Mutating a nanobody against a DUF2384 domain-containing protein

The target is a DUF2384 domain-containing protein from Alphaproteobacteria.

Target sequence: MLTKAINRIADLWSIKNSDLGAILGVSPASISQLRNGARELSPETKEFELAQYLARLFHSLDAMVGSDDRAAKSWLNTENRELQARPIDLLKTIRGLVACADYLDGYLGTN

Starting nanobody, numbered sequentially along the chain: QVQLQESGGGLVQPGGSLRLSCAASGTFFNVLIMGWYRQAPGKERELVASIFGSTNTKYAESVEGRFTISRDNVKNTLYLQMNSLKPEDTAMYYCRDSIWGSWGQGTQVTVSS

Predicted starting complex, target first:
């Protein structure tokens, strides 16, 4: 269930397999299997938790850009002055993923 | 892959309440990122509320505190409870699935005395 949603998010945002593997903290072999359907994300694993967090971030960014996937991709791949990095690179670490989520929550007027 | 059908719209007096429903058909309802959008005449469509999972919700500032988004994974149905309705809430309300990009056909909500 979550596996198919993550694959669709990766497609919508043109996230490379290498980047998705880094975001989810899985090996190249594991990301290849996830992308082709040979493996699914298992509940109670760290990669499942990271995948849920990526989906939550998708929710926030999608809301910010009004479901404009071009704008979402641009935001991810453009150096963000306040974050001092490209968001797509930040997502590859837990600290960066949290920083991006906090940034987006602040932008949407939540506390 | 996801088909969406809204219902529950209607005419209501200011201060009244309505509950919109969106029936979803598809295989992934419980992992969908779902939302309600609205479009008033002459205006652009705007986000009203969205939900991921059961509790991760976002609301437009203009409806926060008055509207509640929720979902029922058994019935595969998204809801929008609208309380304390105002004339400015008058619009066509649409259900959307952000993952697959599906839109419903809309249900009209009219708030007037």
């Amino acid at each position: 269930m979550l596996t198919k949603a993550i694959n669709r998010i990766a497609d919508l945002w043109s996230i490379k397999n290498s980047d998705l593997g880094a975001i989810l903290g899985v090996s190249p072999a594991s990301i290849s299997q996830l992308r082709n359907g040979a493996r699914e994300l298992s509940p109670e694993t760290k990669e499942f938790e990271l995948a849920q967090y990526l989906a939550r971030l998708f929710h926030s960014l999608d809301a910010m850009v009004g479901s404009d996937d071009r704008a979402a991709k641009s935001w991810l791949n453009t150096e963000n002055r306040e974050l001092q990095a490209r968001p797509i690179d930040l997502l590859k670490t837990i600290r960066g993923l949290v920083a991006c989520a906090d940034y987006l929550d602040g932008y949407l007027g939540t506390n | 892959q996801v088909q969406l059908q809204e219902s529950g719209g209607g005419l209501v007096q200011p201060g009244g309440s309505l509950r919109l429903s969106c029936a979803a058909s598809g295989t992934f309802f419980n992992v969908l990122i779902m939302g309600w959008y609205r479009q008033a005449p002459g205006k652009e469509r705007e986000l009203v509320a969205s939900i991921f999972g059961s509790t991760n919700t976002k609301y437009a500032e203009s409806v926060e505190g008055r509207f509640t988004i929720s979902r029922d994974n058994v019935k595969n149905t998204l809801y929008l409870q609208m309380n304390s309705l105002k004339p400015e809430d008058t619009a066509m309300y649409y259900c959307r699935d952000s993952i697959w990009g599906s839109w419903g056909q809309g249900t009209q909500v009219t708030v007037s005395s």

All structures and changes in binding described here are predicted, not measured.

What do F52V and N56D do to predicted affinity for the target? They reduce it sharply relative to the starting design, which serves as the reference. In CDR2, the binder's F52 rests against target A55, R56 and H59, while its N56 only grazes target R56 and H59. Valine has much less reach than phenylalanine, and aspartate adds a negative charge. The variant cannot be placed reliably on the target, so its contacts are unknown, and either mutation could be responsible.

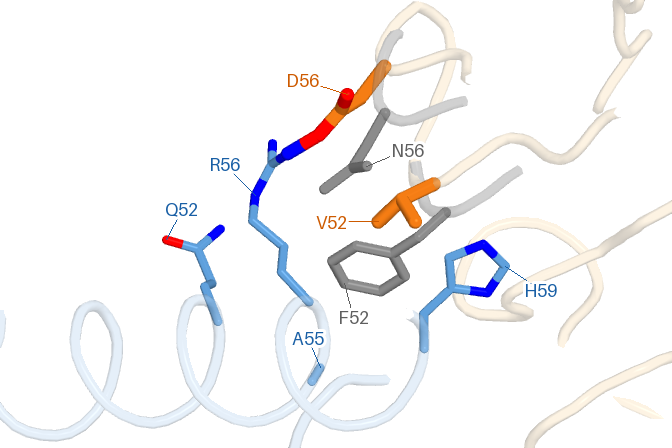
F52V and N56D near target A55, R56 and H59, with old side chains in gray, new ones in orange and target residues in blue. Only one of the repeated predictions is pictured each time, with dashes for its possible hydrogen bonds; the discussion ignores those that don't recur across predictions.

Is the variant with V31Y and I33T expected to bind more tightly than the reference? No, it is predicted to bind far more weakly. Both positions lie in CDR1, where V31 touches target M1 and I33 meets target F58 and H59. Tyrosine may be too bulky for the first spot, or threonine too small and polar for the second, but the modelled complex is too uncertain to tell.

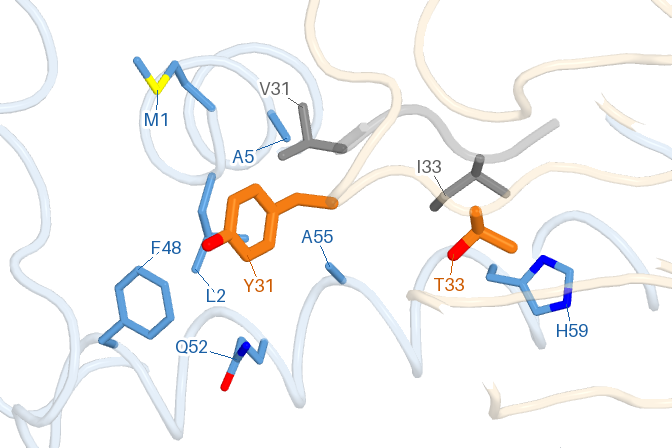
I33T and V31Y near target M1, A55 and H59.

K58Y with I99N: keep or toss? Toss, because predicted binding worsens greatly. The binder's K58, in CDR2, lies along target H59, S60 and L108 and forms a salt bridge with target D105. I99, in CDR3, contacts target R8, I9 and F58, and its backbone hydrogen bonds to R8. Asparagine could in principle keep a backbone bond, but it seems a poor match for those hydrophobic neighbors, and tyrosine gives up the lysine's charge. No dependable new contacts emerge.

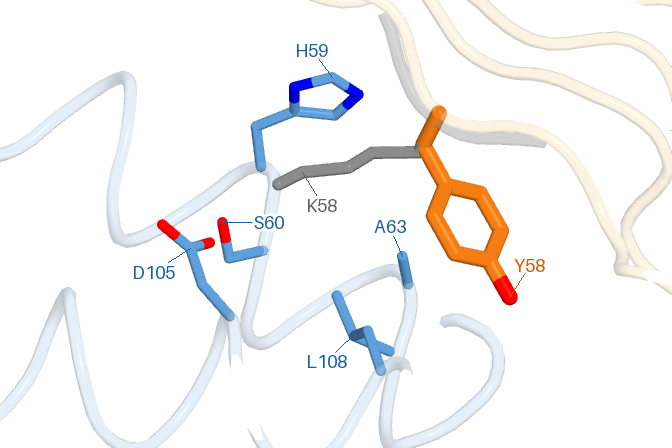
K58Y overlaid on the reference pose, near target H59, S60, D105 and L108.

How do S50G and F52V change computed affinity? They lower it greatly. The binder's S50, in CDR2, both touches target H59 and hydrogen bonds to it. Glycine removes that side chain, while valine shortens the neighboring F52. Both changes take material away from around the same target histidine, a plausible reason for the loss, though the variant's position on the target is unresolved.

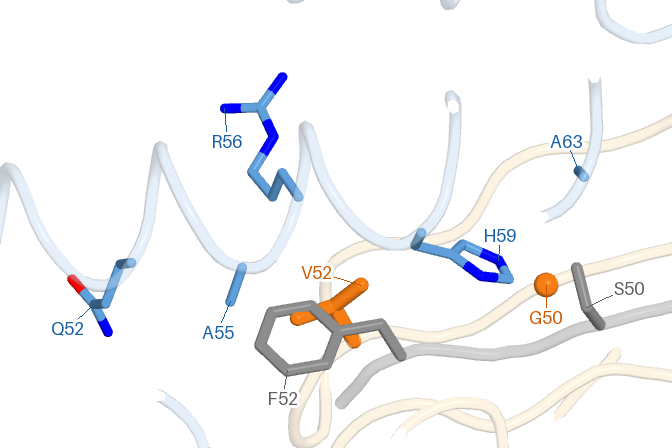
F52V and S50G near target A55, R56 and H59.

Do N56R and K58H give tighter predicted binding than the reference? No, it is weaker, though by less than in the earlier rounds. Arginine puts a long, positive side chain where the binder's N56 brushes target R56, which could cause repulsion. Histidine is shorter than lysine and usually neutral, so it is unlikely to preserve the salt bridge to target D105. With no trustworthy structure for the pair, this round cannot judge either mutation alone.

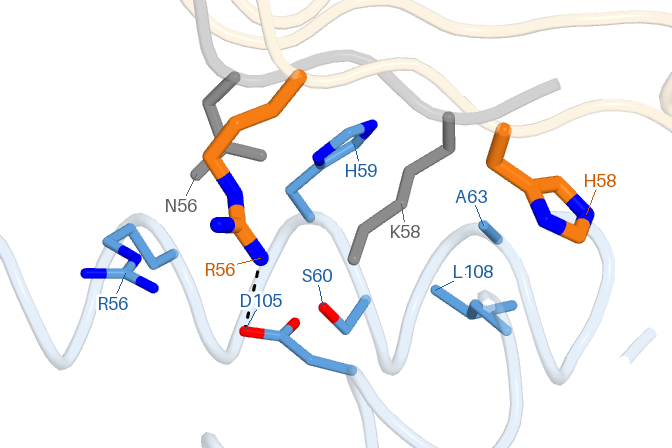
K58H and N56R near target R56, H59, S60 and D105.

Are V31I and K58S worth keeping? No, modelled binding is far worse. Isoleucine adds just one carbon to the binder residue beside target M1. Serine is the more drastic change, removing both the charge of K58 and most of the chain that lies against target H59, S60 and L108. Lost coverage of that surface may matter, but the model offers no reliable arrangement to confirm it.

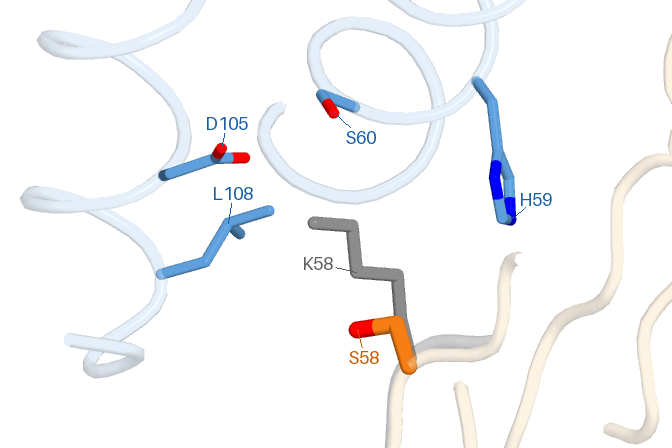
K58S overlaid on the reference pose, near target H59, S60, D105 and L108.

What happens to expected affinity with F28I and I33F? It falls steeply. In CDR1, the binder loses the ring that touches target M1 and gains one at position 33, beside target F58 and H59. Both sites stay hydrophobic, which suggests that shape matters as well as oiliness. The variant settles into no clear pose, so crowding at position 33 is only a possibility.

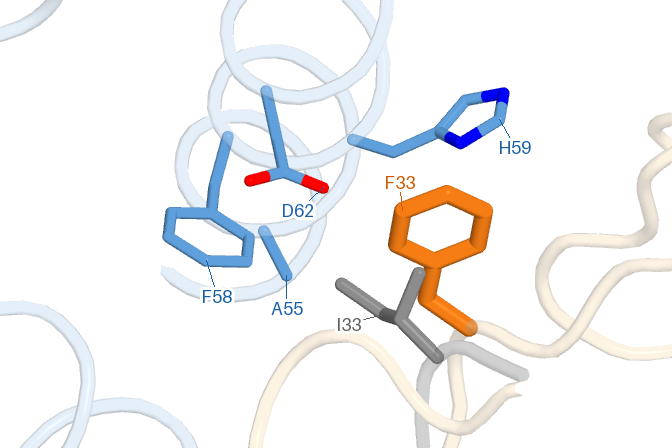
I33F near target A55, F58, H59 and D62.

Should the variant with F52Y and S98D bind more tightly than the reference? No, the prediction is much weaker binding. Tyrosine adds a hydroxyl to the binder ring that sits against target A55, R56 and H59, where room may be limited. In CDR3, S98 hydrogen bonds to target D62, so aspartate there would bring two negative charges together. Both explanations are inferred from the reference, since the variant's own contacts are uncertain.

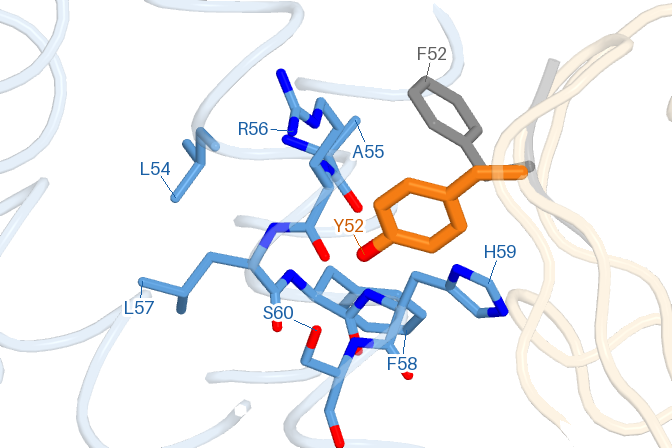
F52Y overlaid on the reference pose, near target A55, R56 and H59.

T27S with R96A: keep or toss? Toss, as computed binding drops a long way. The binder's T27, in CDR1, has no consistent contact with the target, whereas R96, in CDR3, hydrogen bonds to target S67. Alanine cannot make that side-chain bond, and it also removes a large, charged group that may support the loop. That makes R96A the likelier cause, although it is not tested alone and the variant lacks a convincing pose.

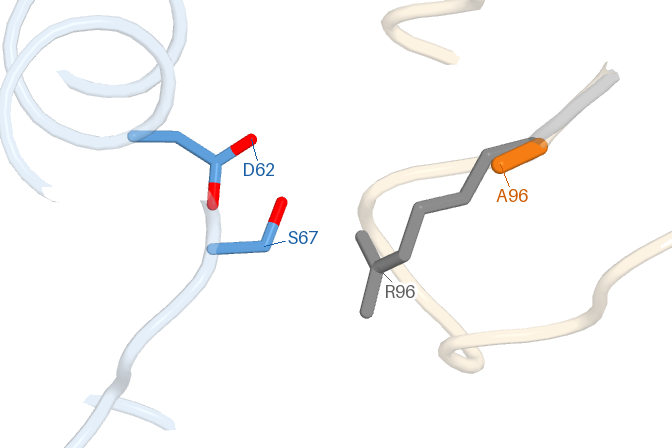
R96A overlaid on the reference pose, near target D62 and S67.

What do I33T and R96N do to predicted affinity? They reduce it greatly. Asparagine can form hydrogen bonds, but it lacks the reach and charge of the binder's R96, the partner of target S67. Threonine again thins the hydrophobic cover over target F58 and H59. Both positions have featured in earlier losses, but always with a second mutation, and this complex is too poorly defined to divide the blame.

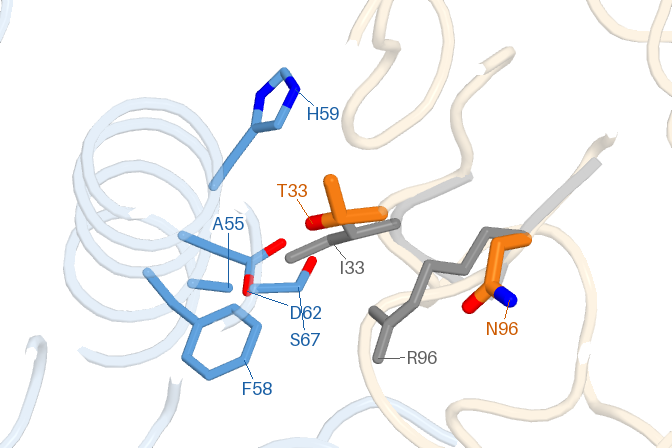
I33T and R96N overlaid on the reference pose, near target F58, H59, D62 and S67.

Is binding expected to be tighter with F52L and K58S? No, it is predicted to be weaker. Leucine keeps a fairly large hydrophobic group on the binder opposite target R56 and H59, while serine again gives up the lysine's reach toward target L108 and D105. The loss is milder than when K58S accompanies V31I, but the new contacts cannot be established, so they do not explain the difference.

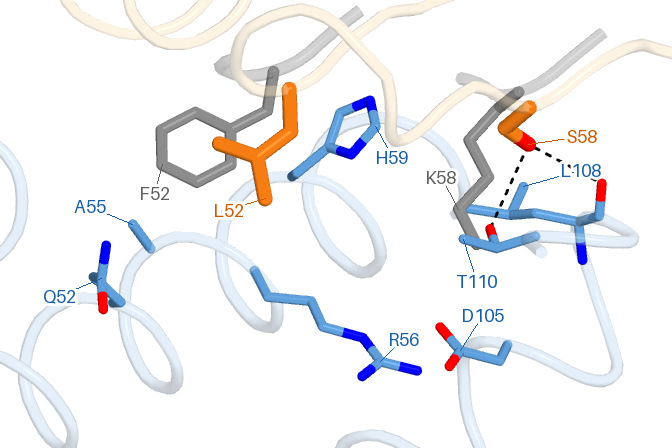
K58S and F52L near target R56, H59, D105 and L108.

Should V31I and F52I be kept or dropped? Dropped, because modelled binding worsens. The binder's position 31 grows slightly beside target M1, and position 52 loses its ring beside target A55, R56 and H59. Like valine, isoleucine branches close to the backbone, a shape that may sit badly against this target helix. That remains a guess, as the variant is not placed with any certainty.

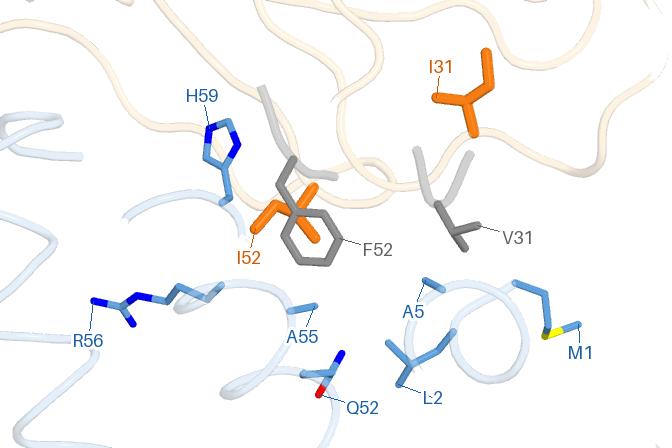
F52I and V31I near target M1, A55, R56 and H59.

How does computed affinity respond to V31I and I51Y? It declines sharply. The binder's I51, in CDR2, makes only glancing contact with target H59. This residue usually points into a nanobody's core, so a tyrosine could disturb its neighbors S50 and F52. However, V31I, next to target M1, has now appeared in three losing pairs and cannot be cleared. No reliable complex is available to decide between them.

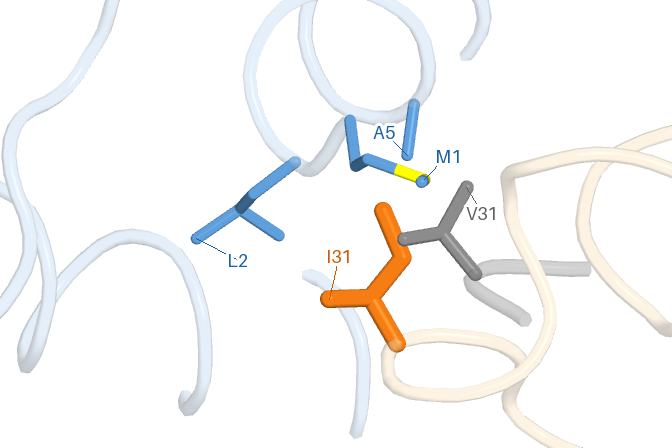
V31I near target M1, L2 and A5.

Does the variant with F52L and K58H bind more tightly than the reference in the prediction? Yes, and it becomes the new reference. The binder's L52 keeps contact with target R56 and H59 but no longer reaches A55. Its H58 gives up the salt bridge to target D105, yet still lies against target H59, S60 and L108, adds A63 and hydrogen bonds to S60. In CDR1, N30 takes over from F28 in touching target M1.

Each mutation has already appeared in a losing pair. This variant differs from F52L with K58S only at position 58, so histidine is favored over serine there, probably because its ring covers the surface while still offering a hydrogen bond. The gain over the starting design belongs to the pair.

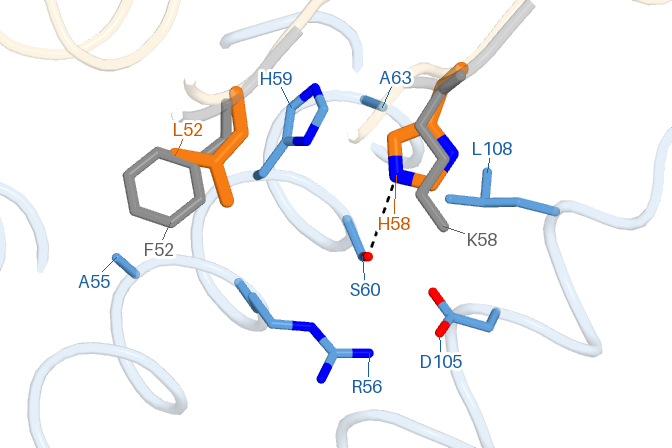
K58H and F52L near target R56, H59, S60, A63 and L108.

Y59F with S98N: keep or toss? Either would do, since predicted binding is essentially unchanged, and the reference stays as it is. The binder's position 59, in CDR2, makes no steady contact as tyrosine or as phenylalanine. N98 loses the serine's hydrogen bond to target D62 and only skims target F58 and D62, which suggests that this bond contributes little.

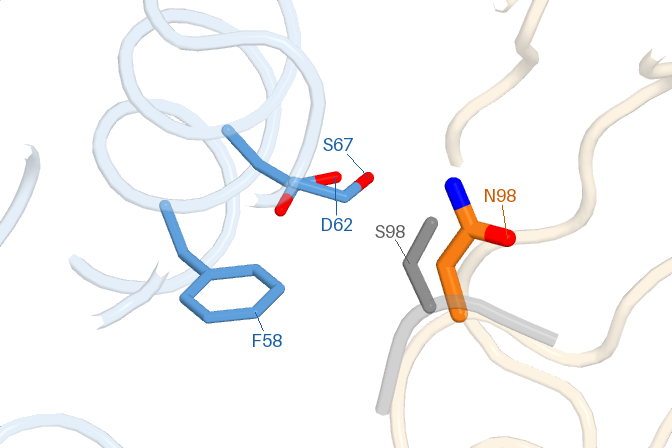
S98N near target F58, D62 and S67.

What do S98V and W100F do to predicted affinity? They raise it, and this variant becomes the reference. In CDR3, W100 contacts target K4 and R8, and the smaller F100 keeps both while adding target A5, perhaps by sitting closer to the helix. V98 gives up the hydrogen bond to target D62 and only lightly touches target F58 and D62. The binder's R96 also loses its bond to target S67. Better hydrophobic fit may outweigh these losses, though neither mutation can be credited alone.

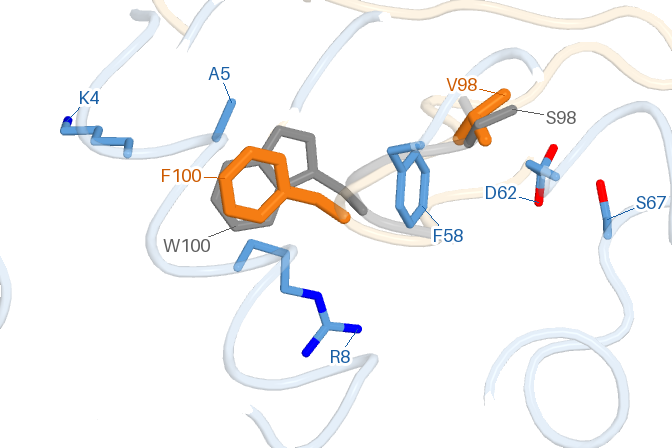
W100F and S98V near target K4, A5, R8, F58 and D62.

The best design overall carries F52L, K58H, S98V and W100F. It is predicted to bind far better than the starting nanobody, and its modelled interface is moderately confident.

Final sequence: QVQLQESGGGLVQPGGSLRLSCAASGTFFNVLIMGWYRQAPGKERELVASILGSTNTHYAESVEGRFTISRDNVKNTLYLQMNSLKPEDTAMYYCRDVIFGSWGQGTQVTVSS

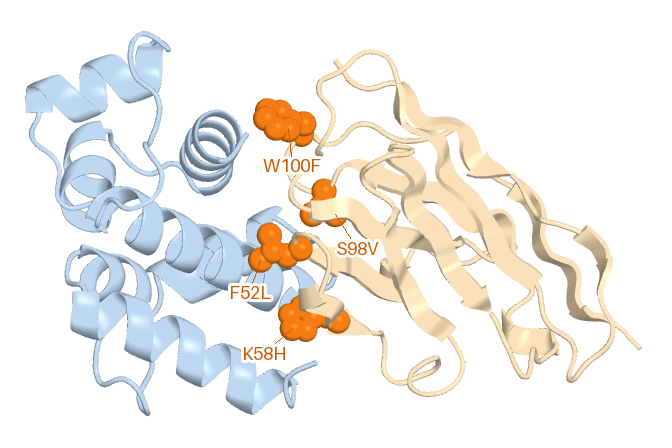
The final complex, with the target in pale blue, the binder in pale orange and the side chains that differ from the start as orange spheres.

What, then, does this target want from a binder? The predictions favor close coverage of two mostly helical patches. Around target H59, they favor hydrophobic side chains of moderate size at binder I33 and L52, small polar ones at S50 and N56 that hydrogen bond to H59, and a compact ring at H58 that spans target H59, S60, A63 and L108. Near the target's N-terminus, they favor an aliphatic I99 against target A5, R8, I9 and F58, with its backbone bonded to R8, and an aromatic F100 against target K4, A5 and R8. At the edges, binder N30 touches target M1, and the framework supplies L47 against target A63 and Y37 bonded to target S67.

The salt bridge to target D105 and the hydrogen bond to target D62 appear dispensable. The predictions argue against shrinking binder positions 50, 58 or 96 to very small residues, using valine, isoleucine or tyrosine at 52, charging 56, placing an acid at 98, making 33 or 99 polar, and enlarging 31, 33 or 51. Each warning rests on paired mutations, and as F52L and K58H show, a substitution that loses with one partner can win with another.